Mutating a minibinder against an FMN-dependent dehydrogenase

The target is an FMN-dependent dehydrogenase from Actinomycetes, or possibly one domain of it. The binding site spans strands, neighbouring loops and part of a helix.

Target sequence: MPSYRTVLTVAALRPGRSPGDVEDAARAAVEATTTLEAFQVGIVAGEPHVTVRFTGVDDAEAREVHERVTVAVDAVAETPRRLLGKVVAGRTVPLATGPGAWRE

Starting binder, a helical protein of 75 residues: PEWKRKFDGLMEKVKAMPKTKKGFKDIVFEFLEFRNAAEKLTDEISEKEFEEVIAEAEKRVNEGFPEQAKENNNQ

Folding the sequences together gives this model.
């Protein structure tokens, strides 16, 4: 089954929130309908980000999961930049998301 | 200066944090806290200096967690 990634830049935790809340929100959002493969964090060009890897049967399901993860994580952290990618031949290929990802 | 005290505090946390996947996740969020605090100190640090300080902090975090950072730098 295909593997997908939601990558969210993290600008801040919202007041009273913890790093664990971010992982918990992402996990709950993914596991509502599919499998969480990994939750990873890193720093790219001075900006922290989280990578949420999950299983999807197709791109349509992946877009639904991506939106659900984005909404769930946005409740606990400011995420100004978001990306959905599909793993193809060992590479992450960006996928288009909904209209301006309503989040921008 | 306050930004330097905060930078030194982050470096102590990098040194003390367990060299595990969990430790790296924790230190990335400590880096976020530092970044946000330093960004607000515009009277101590110019925009160019801020970028240089953040790049140095990122470098030190990655050097402190070479295995975990190597995985992310290949993303």
């Amino acid at each position: 089954m295909p593997s997908y990634r939601t990558v969210l830049t993290v600008a801040a935790l919202r007041p009273g929130r913890s790093p664990g809340d971010v992982e918990d929100a992402a996990r709950a959002a993914v596991e509502a309908t599919t499998t969480l493969e990994a939750f990873q964090v890193g720093i790219v060009a001075g900006e922290p980000h989280v990578t949420v890897r999950f299983t999807g049967v197709d791109d349509a399901e992946a877009r639904e999961v991506h939106e659900r993860v984005t909404v769930a994580v946005d409740a606990v952290a400011e995420t100004p930049r978001r990306l959905l990618g599909k793993v193809v031949a060992g590479r992450t290929v960006p996928l288009a998301t909904g209209p301006g990802a309503w989040r921008e | 200066p306050e930004w330097k005290r905060k930078f030194d505090g982050l470096m102590e946390k990098v040194k003390a944090m367990p060299k595990t996947k969990k430790g790296f996740k924790d230190i990335v969020f400590e880096f976020l806290e530092f970044r946000n605090a330093a960004e607000k100190l515009t009277d101590e640090i110019s925009e160019k200096e801020f970028e240089e300080v953040i790049a140095e902090a990122e470098k030190r975090v990655n050097e402190g967690f070479p295995e975990q950072a190597k995985e992310n730098n290949n993303q």

On the target, the site includes strand residues Phe39 to Val44 and Pro48, loop residues Val10 to Leu13 and Gly46, and helix residues Pro19, Val22 and Glu23. All structures and binding effects here are computed rather than measured. Each variant mutates the incumbent, the best binder so far, and is compared with it.

1. Q: Should leucine 32 to phenylalanine go forward into affinity maturation?

A: No; it is predicted to undermine binding. The binder's Leu32 rests against target Val10, Ala11, Ala12 and Pro48. Phenylalanine gives up Ala12 and reaches target Leu13 and Pro19, but a rigid ring may fit beside this loop less comfortably than leucine does.

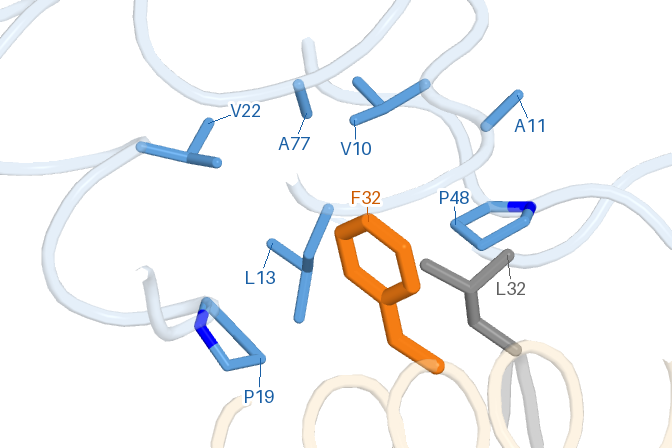
Leucine 32 (gray) to phenylalanine (orange), with target residues in blue, including Val10, Leu13, Pro19 and Pro48. In every panel, a dashed line is a polar contact in that particular model; the discussion ignores those that don't recur across predictions.

2. Q: In the model, does valine 61 to leucine tighten or loosen the complex?

A: Neither; predicted binding is about the same, so valine stays. Both side chains meet target Ile43, and the longer one finds no additional partner.

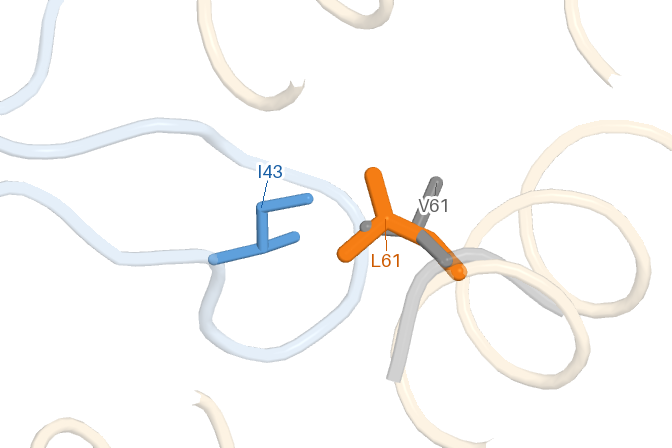
Valine 61 to leucine, beside target Ile43.

3. Q: True or false: leucine 32 to tyrosine would cost the binder some binding.

A: True, and the predicted loss is large. Tyrosine keeps leucine's contacts with target Val10 and Pro48 but loses Ala11 and Ala12. Both aromatic replacements fare poorly, suggesting a shape mismatch, and placing a hydroxyl among nonpolar groups may add a further penalty.

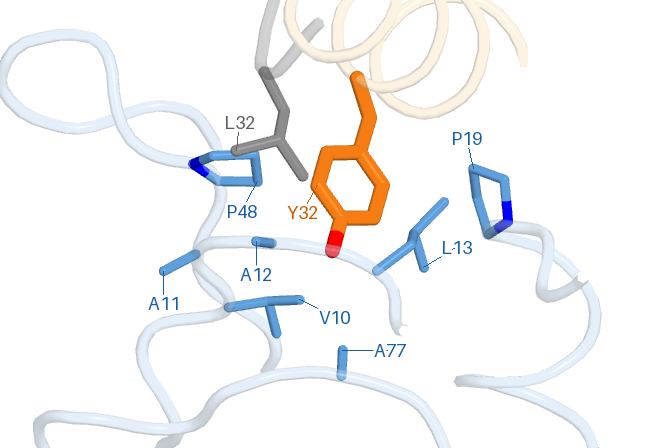
Leucine 32 to tyrosine, with target Val10, Ala11, Ala12 and Pro48.

4. Q: How does lysine 25 to arginine alter recognition of the target?

A: Predicted recognition improves, and this variant becomes the incumbent. Arginine preserves lysine's salt bridge to target Glu23 and its packing against Phe39 and Val41, while adding Pro19. Its broad, flat charged end probably covers more surface while still pairing with the acid. Binder Asn72 also gains packing against target Val41.

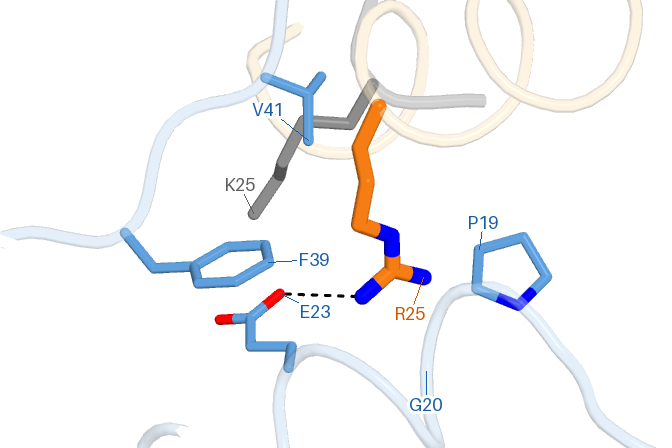
Lysine 25 to arginine, with target Pro19, Glu23, Phe39 and Val41.

5. Q: Where does the valine 28 to tyrosine variant stand relative to the incumbent?

A: Far behind in predicted binding. Like valine, tyrosine lies against target Val41, Gly42, Ile43 and Pro48, and it adds a hydrogen bond to the His49 backbone. However, binder Phe31 loses target Gly46, and binder Val61 loses target Ile43. The large ring may prop its neighbours away from the surface.

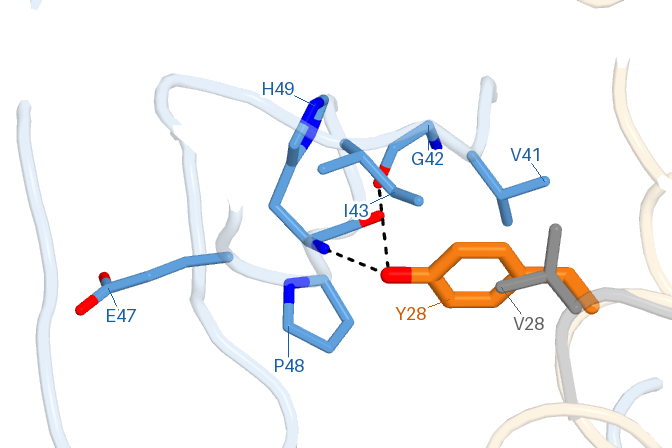
Valine 28 to tyrosine, with target Val41, Ile43, Pro48 and His49.

6. Q: Would you keep the asparagine 36 to isoleucine variant or drop it?

A: Either would do; predicted binding hardly shifts, and the incumbent stays. A hydrogen bond to the backbone of target Ala11 gives way to nonpolar contact with Ala12, perhaps an even trade. Binder Asn72 also stops packing against target Val41.

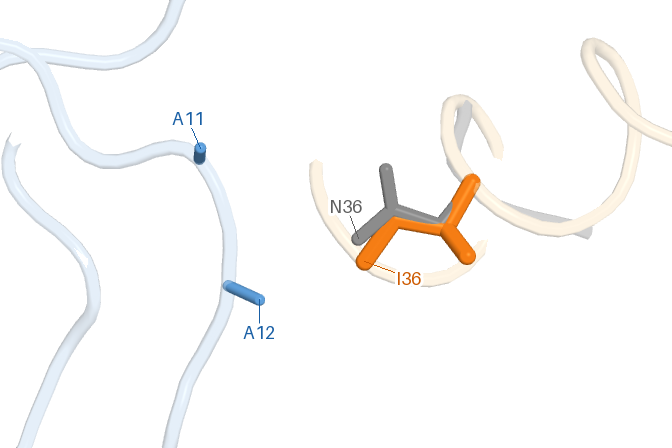
Asparagine 36 to isoleucine, beside target Ala11 and Ala12.

7. Q: Should arginine 25 to tyrosine, together with glutamate 58 to aspartate, go forward into affinity maturation?

A: No; the pair is predicted to undermine binding severely. Tyr25 packs in the same region and hydrogen bonds to the backbones of target Pro19 and Glu23, but the salt bridge is gone. Asp58 retains glutamate's contact with target Ile43 and its bond to the Gly46 backbone. The lost charge pair is a plausible cause, though neither mutation is tested alone.

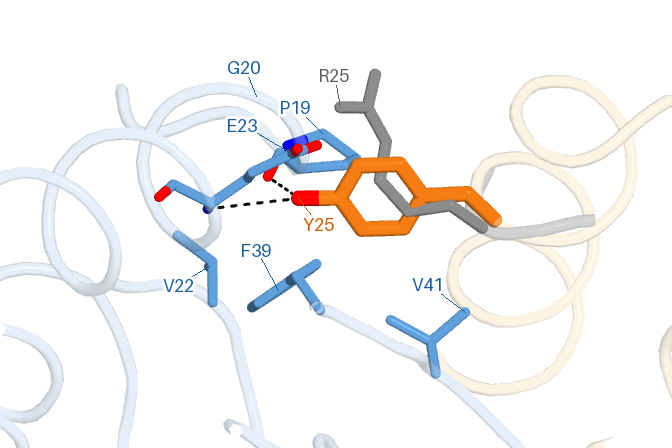
Arginine 25 to tyrosine, with target Pro19, Glu23, Phe39 and Val41.

8. Q: In the model, do arginine 25 to glutamine and glutamate 58 to arginine together tighten or loosen the complex?

A: They loosen the modelled complex greatly. Gln25 holds only target Val41, losing Pro19, Phe39 and the Glu23 salt bridge. Arg58 still lies against target Ile43, but its hydrogen bond moves from the Gly46 backbone to that of Ile43. Either mutation could contribute.

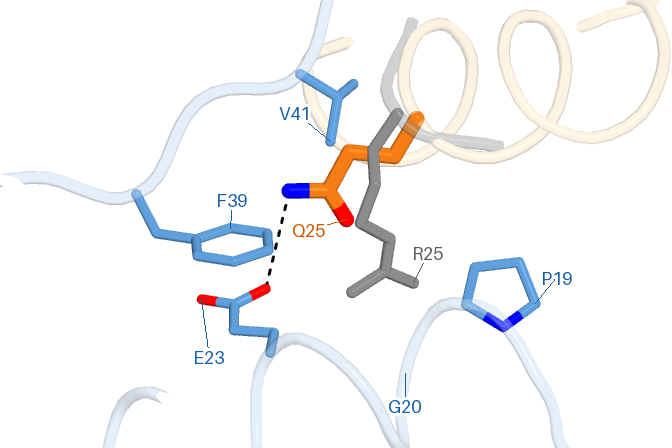
Arginine 25 to glutamine, with target Pro19, Glu23, Phe39 and Val41.

9. Q: True or false: arginine 25 to tryptophan would cost the binder some binding.

A: True; predicted binding falls sharply. Tryptophan touches target Glu23, Phe39 and Val41, but misses Pro19 and cannot form a salt bridge. Binder Phe29 also loses target Val22. With position 25 changed alone, the result suggests that bulk cannot substitute for positive charge here.

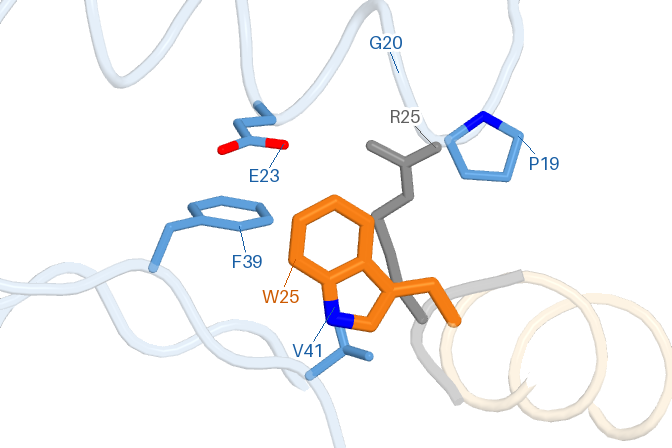
Arginine 25 to tryptophan, with target Pro19, Glu23, Phe39 and Val41.

10. Q: How does phenylalanine 24 to methionine alter recognition of the target?

A: Predicted recognition is essentially unchanged, so phenylalanine stays. Its ring leans on target Val41, whereas methionine only grazes Val41 and Gly42. Binder Asn72 loses its packing against target Val41, but binder Phe29 gains target Val10 and Val41, which may compensate.

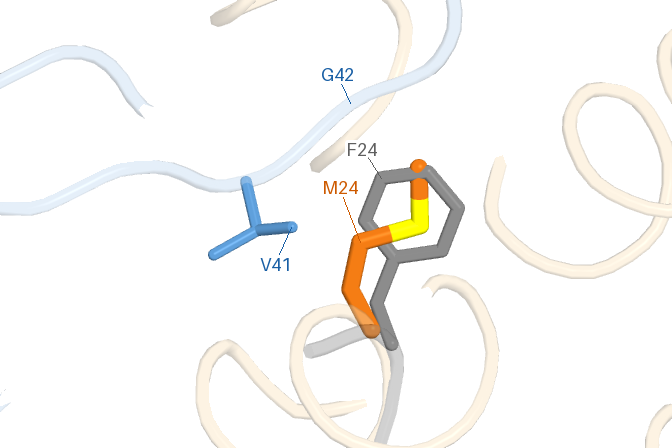
Phenylalanine 24 to methionine, beside target Val41 and Gly42.

11. Q: Where does the asparagine 72 to lysine variant stand relative to the incumbent?

A: About level in predicted binding, so it is not carried forward. Asparagine touches target Gln40 and Val41 and hydrogen bonds to the Val41 backbone, while lysine makes no lasting contact. Asparagine's interactions therefore seem to contribute little overall.

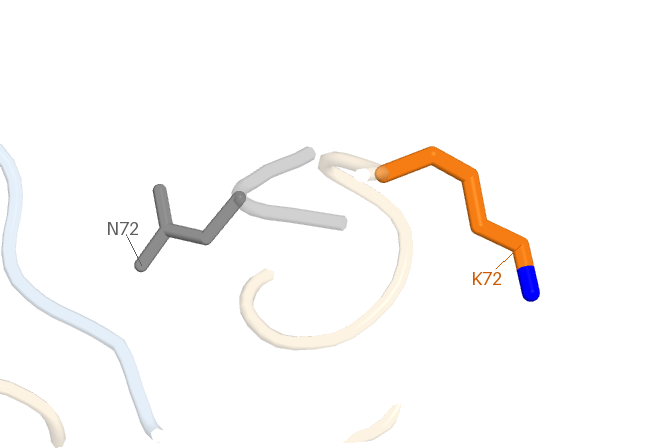
Asparagine 72 to lysine, with the old binder overlaid on the new pose and no target residue drawn.

12. Q: Would you keep or drop the variant combining isoleucine 45 to leucine with glutamine 75 to histidine?

A: Keep it; predicted binding improves, and it becomes the incumbent. Binder position 45 lies in a loop and has no persistent target contact in either form. At the binder's tip, Gln75 only brushes target Arg5 and Thr92, whereas His75 makes a backbone hydrogen bond with Arg5. That bond may help, but an indirect effect of Leu45 cannot be excluded.

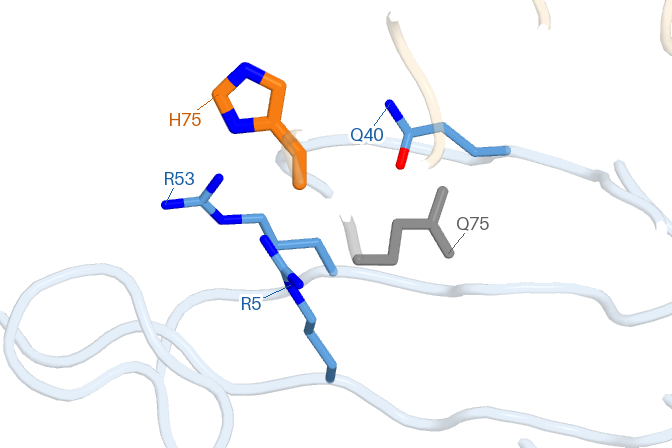
Glutamine 75 to histidine near target Arg5, Gln40 and Arg53, with the old binder overlaid on the new pose.

13. Q: On this incumbent, should valine 28 to tyrosine go forward into affinity maturation?

A: No; it is again predicted to undermine binding badly. Tyrosine keeps valine's partners, adds target His49 and Val50, and bonds to the His49 backbone. Meanwhile, binder Phe31 loses target Pro48, and binder Ile54 loses target Gly46. In both backgrounds, local gains come with losses elsewhere, consistent with crowding.

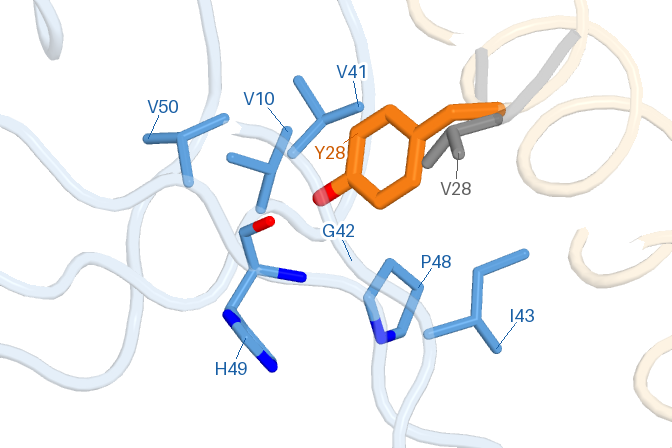
Valine 28 to tyrosine, with target Val41, Ile43, Pro48, His49 and Val50.

14. Q: In the model, does phenylalanine 31 to serine tighten or loosen the complex?

A: It loosens the modelled complex greatly. Phenylalanine covers target Ile43, Gly46 and Pro48, while the small, polar serine scarcely reaches Ile43. Binder Arg35 also loses its hydrogen bond to the target Gly46 backbone, so the ring probably both buries nonpolar surface and supports a neighbouring bond.

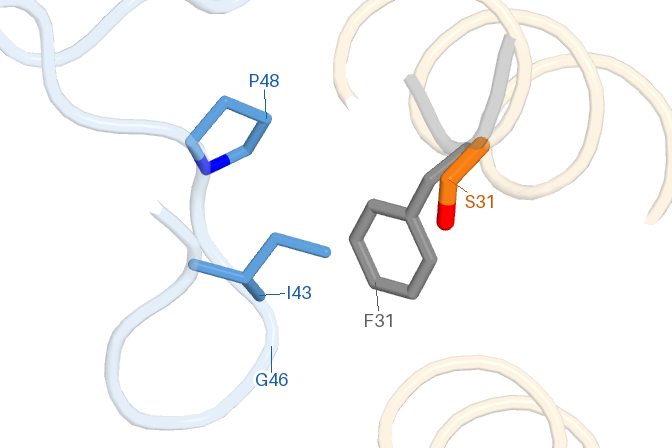
Phenylalanine 31 to serine, with target Ile43, Gly46 and Pro48.

15. Q: True or false: asparagine 72 to phenylalanine would cost the binder some binding.

A: False; it gains predicted binding and becomes the incumbent. From the binder's fourth helix, phenylalanine gives up the hydrogen bond to target Val41 and spreads across Gln40, Val41, Gly42 and Val44. Glycine has no side chain, which may leave room for a ring to lie on the strand. Elsewhere, binder Phe29 gains target Val41, and binder Arg25 loses target Phe39.

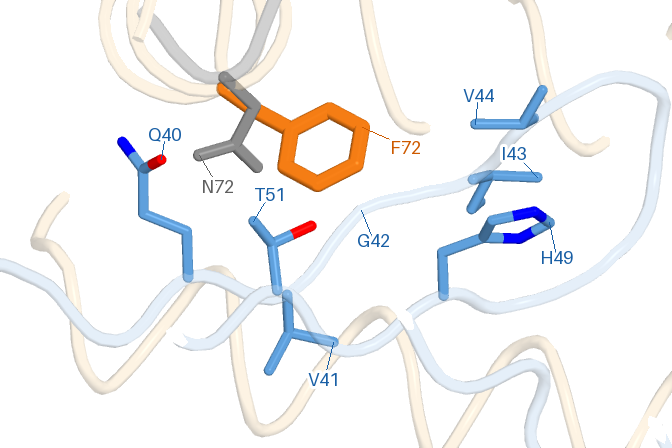
Asparagine 72 to phenylalanine, with target Gln40, Val41, Gly42 and Val44.

16. Q: How does asparagine 36 to valine alter recognition of the target?

A: Predicted recognition stays much the same, and asparagine remains. Valine loses the hydrogen bond to the target Ala11 backbone and only skims Ala11 and Ala12, while binder Leu32 gains target Val10. As with isoleucine, the bond appears dispensable.

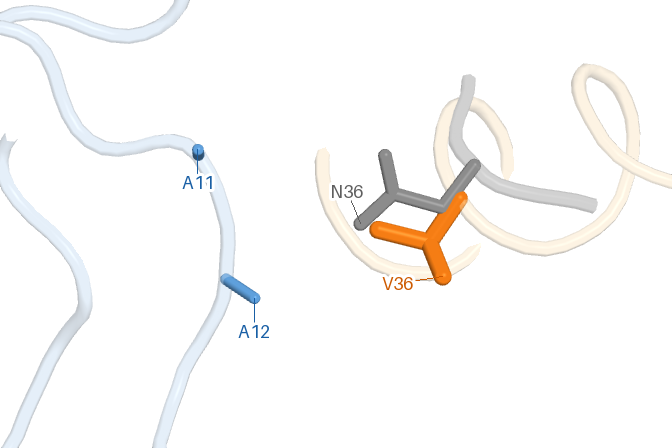
Asparagine 36 to valine, beside target Ala11 and Ala12.

The best design overall carries lysine 25 to arginine, isoleucine 45 to leucine, asparagine 72 to phenylalanine and glutamine 75 to histidine. It is predicted to bind far better than the starting binder, and its interface is modelled with confidence.

Final sequence: PEWKRKFDGLMEKVKAMPKTKKGFRDIVFEFLEFRNAAEKLTDELSEKEFEEVIAEAEKRVNEGFPEQAKEFNNH

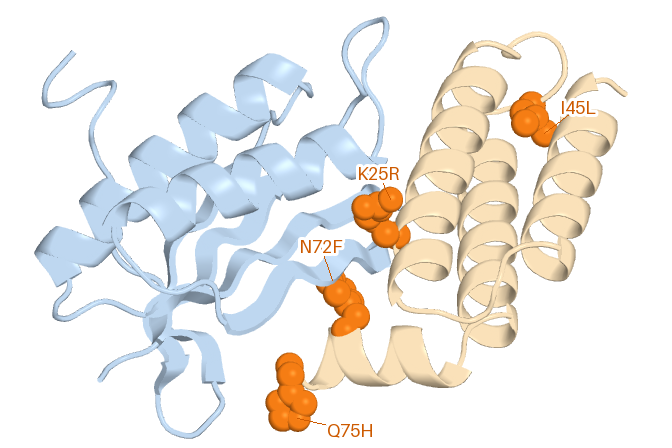
The final complex, with the target pale blue, the binder pale orange and side chains that differ from the start as orange spheres.

The predictions favour an interface carried by the binder's second helix: arginine at 25 to pair with target Glu23, compact valine at 28 against the strands, phenylalanine at 31 over target Ile43 and Pro48, and leucine at 32 beside target Ala11 and Ala12. Binder Phe29, Arg35 and Glu58 also make contacts, though none is mutated alone.

Beyond that helix, the predictions favour phenylalanine at binder position 72, with Leu45 and His75 supported only as a pair. Binder positions 24, 36 and 61 tolerate the nonpolar replacements tried, without benefit. The changes to avoid in the binder are uncharged residues at 25, tyrosine at 28, a small polar residue at 31 and aromatic rings at 32.